Editing a nanobody against an ArsR-type helix-turn-helix protein

The target is an HTH arsR-type domain-containing protein from Actinomycetes: MVVDELTDEVVDHLFHALADATRRDIVRRCVREELSVSRLAEAYPMSFAAVQKHVAVLHRAGLVTKRRSGRQQLVRTDLDAVRRARQVLDELEATWRARVDRMARLLAHDDADPAADDPAADDRGRGGNR

The starting nanobody, numbered sequentially rather than by an antibody scheme, is: EVQLVESGGGVVQPGRSLRLSCAASGFTISDYALHWVRQAPGKGLEWIGNIIWDGSTNYNPSLKSLVTISRDDSTNTLYLQMNSLRAEDTAIYYCARMSYSDDDDSPEPTIYWGKGTLVTVSS

Backbone model:
């Protein structure tokens, strides 16, 4: 099993697929059960072919799986892919939180160098020279 | 027999609100996607929105702030609430049930239409 390496291209496909209200709704509906493309098409004011294209975009991004059963194509949301989308956002938040934390430490230390605040240790070390 | 009967239309003044009803018989409305569609004089059909089997709704973006679709499963009735009516909302309003066959290789839609109810917005 390949542990996910989130390249820019993989991330682009993932968020492109989620950047549409219809596709987000398809993902939500297909979490708990498999739905045929025909059943999904009943939910939206668009042609069967248009819904098929939305499903293809989701499938290419890994957000859904498709399984053929007789003459139906059954669509189900892959929660691991949804988790990967969350991971991208969590990493962005962590980056910004680290910046905020660094800025807070800098503002708490007005003289900007906490190591310079231990001159007694330096004085003890200087007894050898001079 | 599947039937859909709209009611609640009539003449209303601009700025008022109106609720249309669609009484369904021959099927359980919570099993299907139900749609509201309108046709203004001399114009084509304009989709308003739907409510589907799980109770979720979808709306035409141009109308989303002006309309609300709901249903009452105990009376098997679909509703369209329209607010802040304008002259351009004058139309025949239809409810419809649409479903596809279970054949994703050759999907065939089946649509049942109501008779329509006329709404005239006039001062």
């Amino acid at each position: 099993m390949v542990v996910d390496e989130l390249t820019d291209e993989v991330v682009d496909h993932l968020f492109h697929a989620l950047a549409d209200a219809t596709r987000r709704d398809i993902v939500r509906r297909c979490v708990r059960e498999e739905l045929s493309v025909s059943r999904l098409a009943e939910a939206y004011p668009m042609s069967f072919a248009a819904v098929q294209k939305h499903v293809a975009v989701l499938h290419r991004a890994g957000l859904v799986t498709k399984r053929r059963s007789g003459r139906q194509q059954l669509v189900r949301t892959d929660l691991d892919a949804v988790r990967r989308a969350r991971q991208v956002l969590d990493e962005l938040e962590a980056t910004w939180r680290a910046r905020v934390d660094r800025m807070a430490r800098l503002l708490a230390h007005d003289d900007a160098d906490p190591a310079a605040d231990d001159p007694a240790a330096d004085d003890r070390g200087r007894g050898g020279n001079r | 027999e599947v039937q859909l009967v709209e009611s609640g239309g009539g003449v209303v003044q601009p700025g008022r609100s109106l609720r249309l009803s669609c009484a369904a018989s021959g099927f359980t409305i919570s099993d299907y996607a139900l749609h509201w569609v309108r046709q203004a004089p001399g114009k084509g059909l304009e989709w308003i929105g739907n409510i589907i089997w799980d109770g979720s709704t979808n709306y035409n973006p141009s109308l989303k702030s002006l309309v609300t679709i709901s249903r009452d499963d105990s009376t098997n009735t679909l509703y369209l609430q329209m607010n802040s009516l304008r002259a351009e909302d004058t139309a025949i309003y239809y409810c419809a049930r649409m479903s596809y066959s279970d054949d994703d290789d050759s999907p065939e839609p089946t649509i049942y239409w109501g008779k329509g109810t006329l709404v005239t917005v006039s001062s």

All structures here are computed rather than measured, as is every verdict on whether an edit strengthens, weakens or maintains binding.

What happens when the nanobody takes A33→R in CDR1 and S101→M in CDR3? A33 rests against the target's E42, and the backbone of S101 hydrogen bonds to the target's S38. The result is a large predicted loss, with no reliable placement of the binder. Arginine might seem a good partner for glutamate, but it may not fit where alanine meets the helix. The methionine could also be responsible.

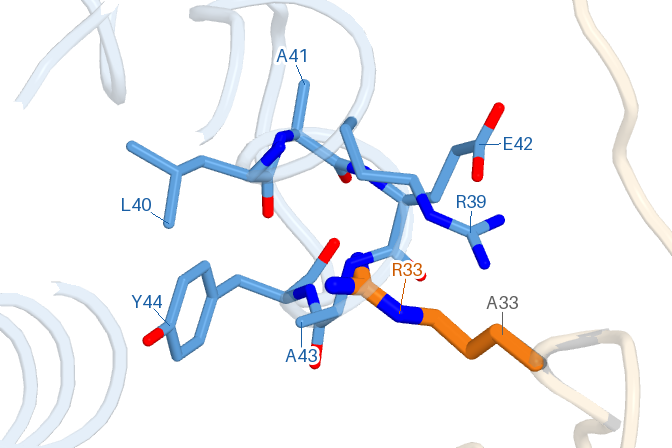
A33→R, overlaid on the earlier pose near target residues R39, E42 and A43, with the old side chain gray, the new one orange and the target blue. Here and below, any dashes link polar atoms that lie close in one sampled model; the text goes by what most predictions agree on, which may be fewer bonds.

Can CDR3 take D104→V and D105→E? D104 hydrogen bonds to the target's V37, S38, R71 and Q73, largely through their backbone, while D105 forms a salt bridge with the target's R68. Predicted binding falls below that of the parent, the best design so far, and the pose becomes uncertain. Glutamate keeps the charge but valine's side chain cannot hydrogen bond, making it the likelier cause.

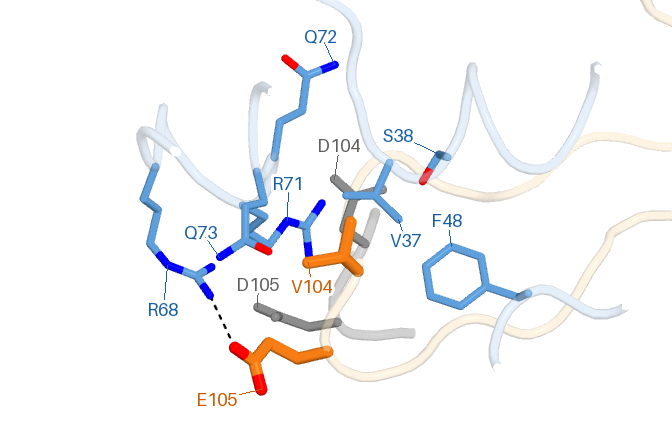
D104→V and D105→E beside target residues V37, S38, R68 and R71.

How about D104→Y, an aromatic ring in that same polar site, together with P107→G, which replaces a CDR3 proline lying against the target's F48? This round brings a predicted loss and no dependable structure. Tyrosine may be too large for the aspartate's niche, while glycine removes a nonpolar surface and probably loosens the loop.

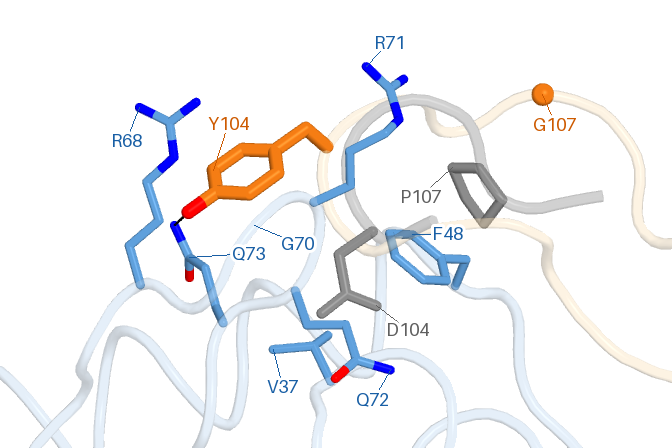
D104→Y and P107→G with the target's V37, F48, R71 and Q72.

In CDR2, what follows from I52→Y and W53→Q? I52 sits against the target's R29 and A43, and W53 against its R39 and E42. A loss is predicted, and the binder cannot be placed with confidence. Tyrosine could crowd the helices, or glutamine could be a poor substitute for tryptophan's broad face.

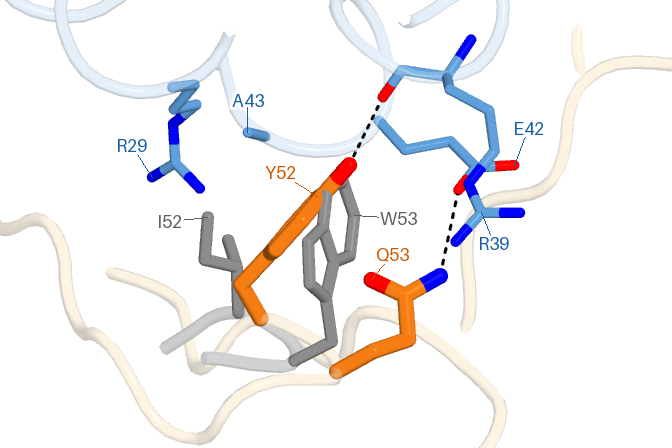
I52→Y and W53→Q facing target residues R29, R39, E42 and A43.

Do the CDR3 edits M98→F and P109→Y make a difference? M98 only grazes the target's A41 and E42, and P109 has no lasting contact. Predicted binding is essentially unchanged, so the parent stays. F98 brushes the same residues and Y109 finds no steady partner, which suggests that the extra bulk adds little to the interface.

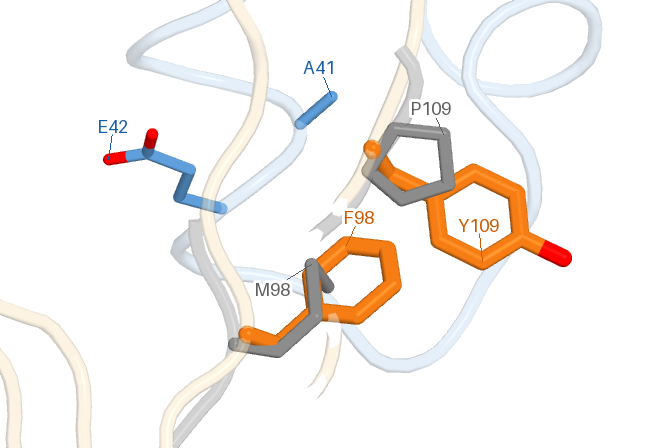
M98→F and P109→Y, shown with the target's A41 and E42.

What if CDR1 gives up an acid through D31→G while CDR3 acquires one through P107→D? D31 lightly touches the target's R39, and P107 leans on its F48. The pair gives a predicted loss without a trustworthy pose. A carboxylate is plausibly a poor neighbor for the phenyl ring, though the glycine may contribute too.

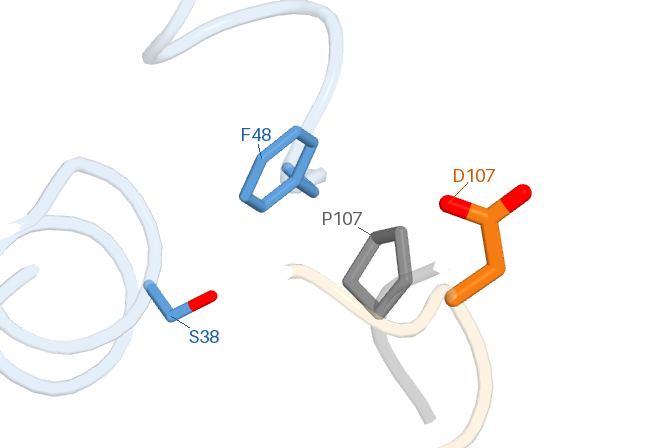
P107→D, overlaid on the earlier pose near target residues S38 and F48.

How does N58→L fare by itself? This CDR2 asparagine hydrogen bonds to the backbone of the target's A43. The answer is a predicted gain, and the variant becomes the parent. L58 settles against the target's Y44, and the binder's H35 picks up a hydrogen bond to the backbone of the target's E42. Nonpolar packing on the tyrosine, with that new bond nearby, apparently outweighs the bond given up.

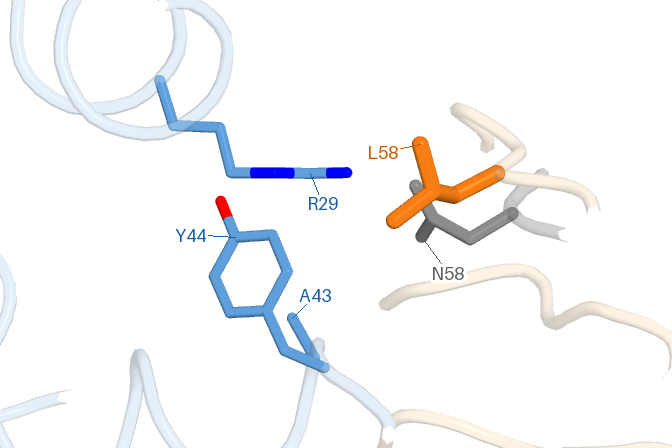
N58→L among target residues R29, A43 and Y44.

With L58 in place, what do I52→E and D105→Q do? I52 contacts the target's R29 and A43, and D105 pairs with its R68. The predicted loss is large, and no clear pose emerges. Although R29 offers a positive charge, glutamate may be costly to bury beside A43, and neutral glutamine cannot keep the salt bridge to R68.

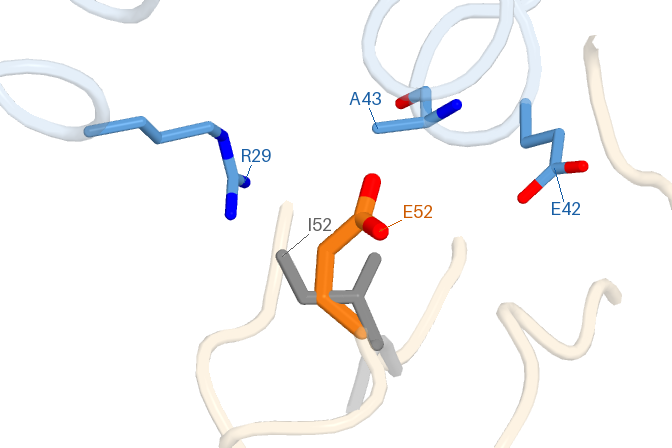
I52→E, overlaid on the earlier pose near the target's R29, E42 and A43.

Suppose CDR3 receives S99→H and D103→Q: which way does the balance tip? S99 scarcely reaches the target's E42, whereas D103 lies against the target's R71 in a salt bridge. It tips toward a predicted loss. H99 hydrogen bonds to E42, but Q103 only skims the target's R71 and Q72. The binder's D104 takes over the salt bridge while losing its hold on the target's V37 and the backbone of S38. The new contacts seem not to repay that disturbance.

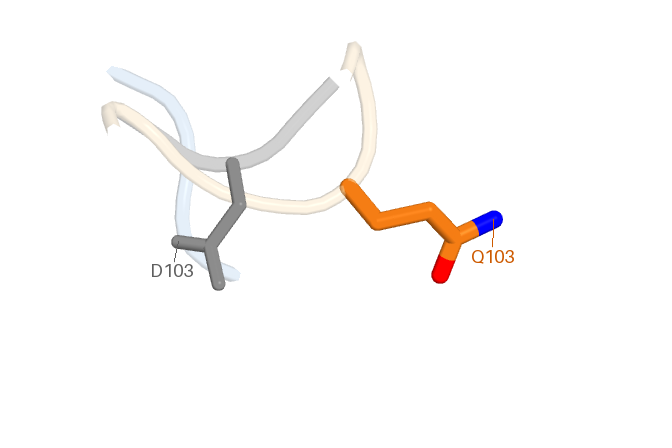
D103→Q, with the old binder overlaid on the new pose.

What does S56→Y do in CDR2, where serine hydrogen bonds to the target's R29? It produces a predicted loss. The tyrosine makes only glancing contact with R29, although the binder's Y100 gains packing against the target's E42. Both side chains carry a hydroxyl, but tyrosine probably holds it too far out to make the same bond.

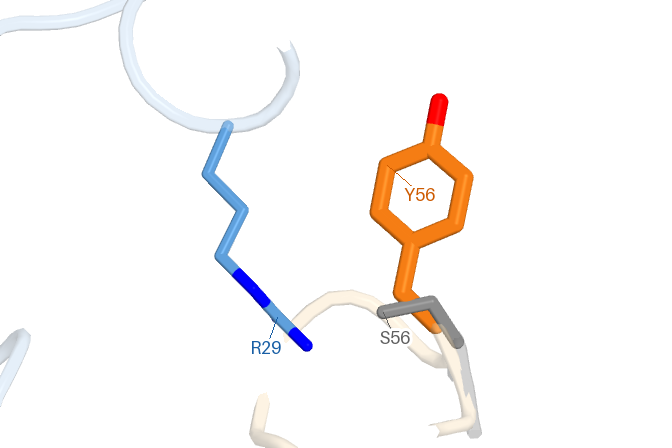
S56→Y next to the target's R29.

And D105→G alone, at the aspartate that pairs with the target's R68? Modelled binding weakens. G105 merely brushes the target's F48 and Q52, and the effect spreads: the binder's D103 lets go of the target's R71, and D104 loses its bond to the backbone of the target's V37. D105 therefore seems both to supply a charge and to help hold its neighbors in position.

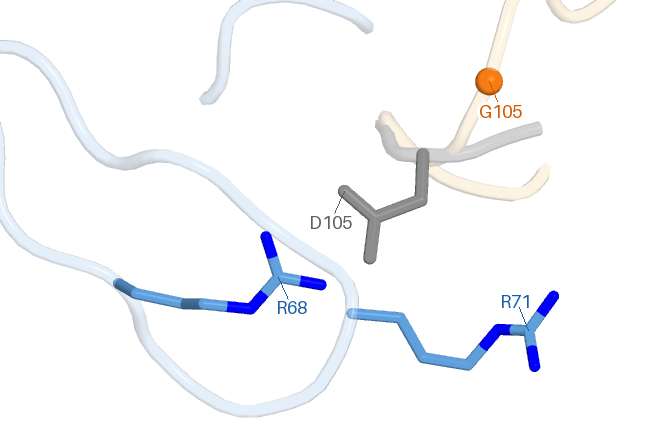
D105→G with target residues R68 and R71.

Nearby, what comes of D102→N and D103→W? D102 hardly meets the target's R71 and Q72, while D103 is the salt-bridge partner of R71. The prediction is a loss. N102 makes a backbone hydrogen bond to Q72, and W103 lies against R71 without the charge pairing. Meanwhile the binder's D105 parts from the target's R68, and D104 loses its bond to the target's V37 and its contact with F48. Packing seems a poor replacement for negative charge among these arginines.

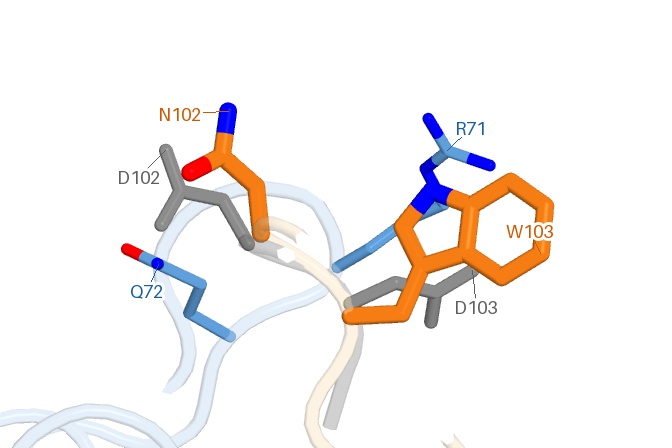
D102→N and D103→W beside the target's R71 and Q72.

How does the parent respond to S56→R and P107→W, replacing the serine bonded to the target's R29 and the proline on its F48? It suffers a large predicted loss, leaving the binding mode unresolved. The new arginine may be repelled by the target's R28 and R29, and tryptophan may distort the turn that proline supports. This round cannot separate the two effects.

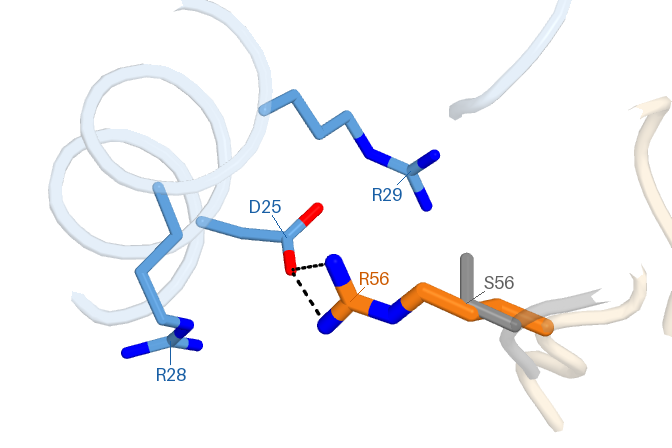
S56→R near target residues D25, R28 and R29.

What would you expect from D54→I in CDR2 and D102→Q in CDR3? In this parent, D54 sits close to the like charge of the target's E33, and D102 is at the fringe of the target's R71 and Q72. Predicted binding drops sharply, with no convincing pose. Removing a repulsion sounds helpful, but D54 forms a salt bridge with the target's R29 in the starting design, and forfeiting that option may matter more. The glutamine's share is unknown.

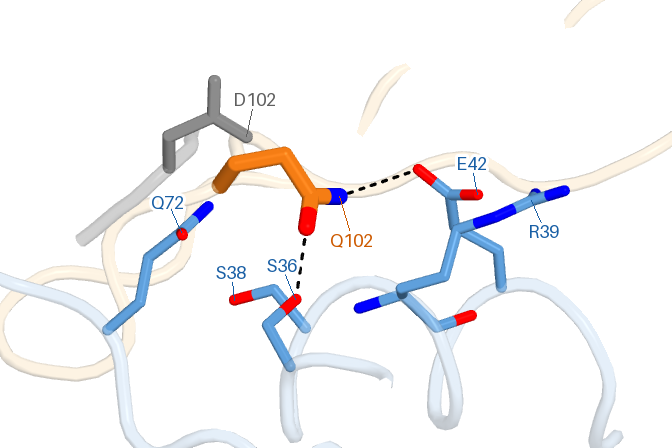
D102→Q with the target's S36, S38, R39 and Q72.

Does M98→R alter anything, given that the methionine only just reaches the target's E42? The prediction stays about level, and the edit is not kept. R98 does hydrogen bond to the backbone of the target's A41, Y44 and M46. Those contacts alone do not explain the result, though the cost of stripping water from arginine might offset them.

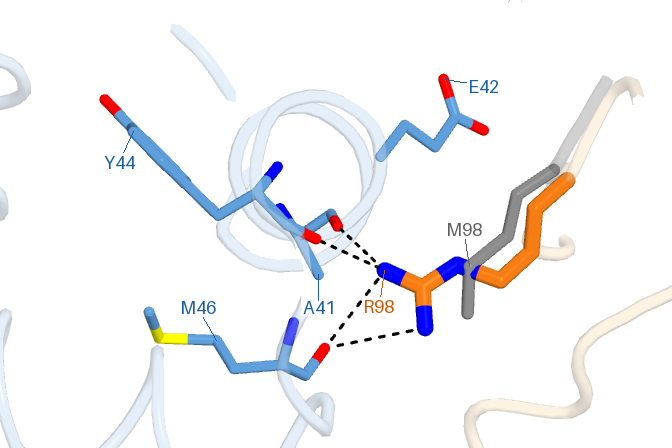
M98→R beside target residues A41, E42, Y44 and M46.

What about I52→V with I111→E? I52 is wedged against the target's R29 and A43, while I111, in CDR3, has no stable target contact. This round yields a predicted gain, and both edits pass into the parent. V52 keeps the same partners. The binder's W53 now reaches the target's A43 and L58 reaches its D25, while the binder's A33 leaves E42. A smaller nonpolar residue may let CDR2 seat more comfortably, but an indirect effect of E111 cannot be excluded.

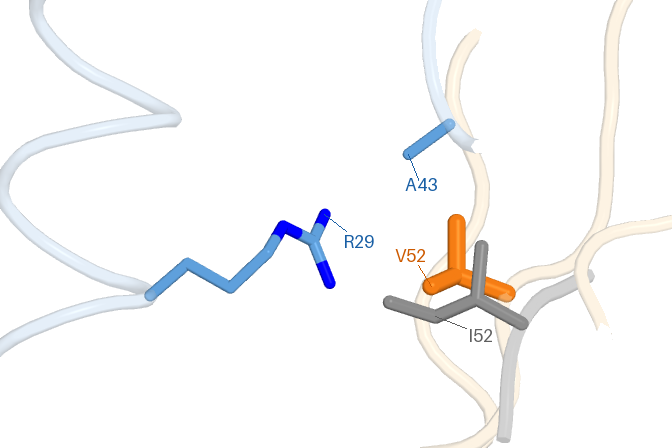
I52→V against the target's R29 and A43.

On this parent, what is the effect of D31→S combined with M98→R? The backbone of D31 hydrogen bonds to the target's R39, and M98 still only grazes its E42. Binding is predicted to improve, and both edits are kept. S31 preserves the backbone bond, and R98 again bonds to the backbone of the target's A41, Y44 and M46. The binder's W53 and S101 lose their contacts with the target's A43 and S38, respectively. Since arginine alone made no clear difference earlier, the gain may come from S31, from the combination, or from the changed parent.

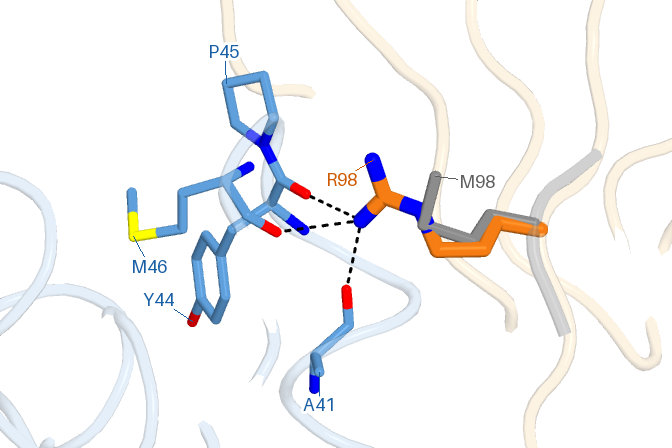
M98→R with target residues A41, Y44, P45 and M46.

The best design overall carries D31→S, I52→V, N58→L, M98→R and I111→E, and shows a large predicted gain over the start, with a confidently modelled interface: EVQLVESGGGVVQPGRSLRLSCAASGFTISSYALHWVRQAPGKGLEWIGNIVWDGSTLYNPSLKSLVTISRDDSTNTLYLQMNSLRAEDTAIYYCARRSYSDDDDSPEPTEYWGKGTLVTVSS

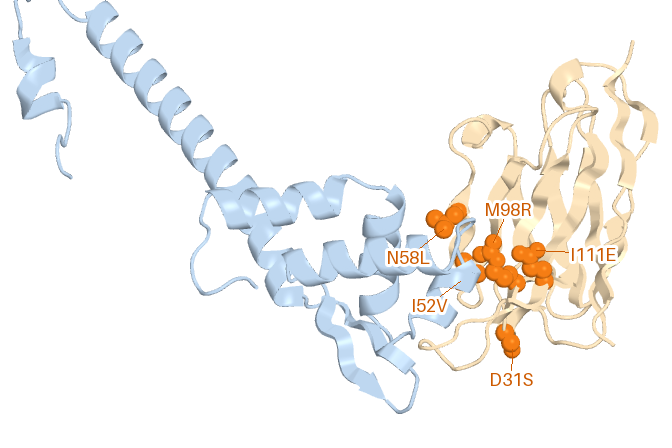
The whole final complex, with the target pale blue, the binder pale orange and the side chains that differ from the start as orange spheres.

So what does this target want from a binder? The predictions favor an acidic CDR3, with D103 and D105 facing the target's R71 and R68, and D104 hydrogen bonding around its V37, S38 and Q73. The binder's Y100 and P107 cover the target's F48. Arginine at binder position 98 can reach the target's backbone, though its separate benefit is unproven.

Along the target's helices, the predictions favor a compact nonpolar residue at binder position 52 and leucine at 58, against the target's Y44 and D25. Short polar side chains, D54 and S56, suit the target's R29. The binder's W53 and framework W47 rest on the target's R39 and P45, while H35 and N50 bond to the target's backbone.

The predictions argue against removing the acid at binder position 105 or putting a bulky residue at 56. With less certainty, because these edits came in pairs, they also discourage replacing D54, D103, D104 or P107, and placing large or charged side chains at 33 or 52.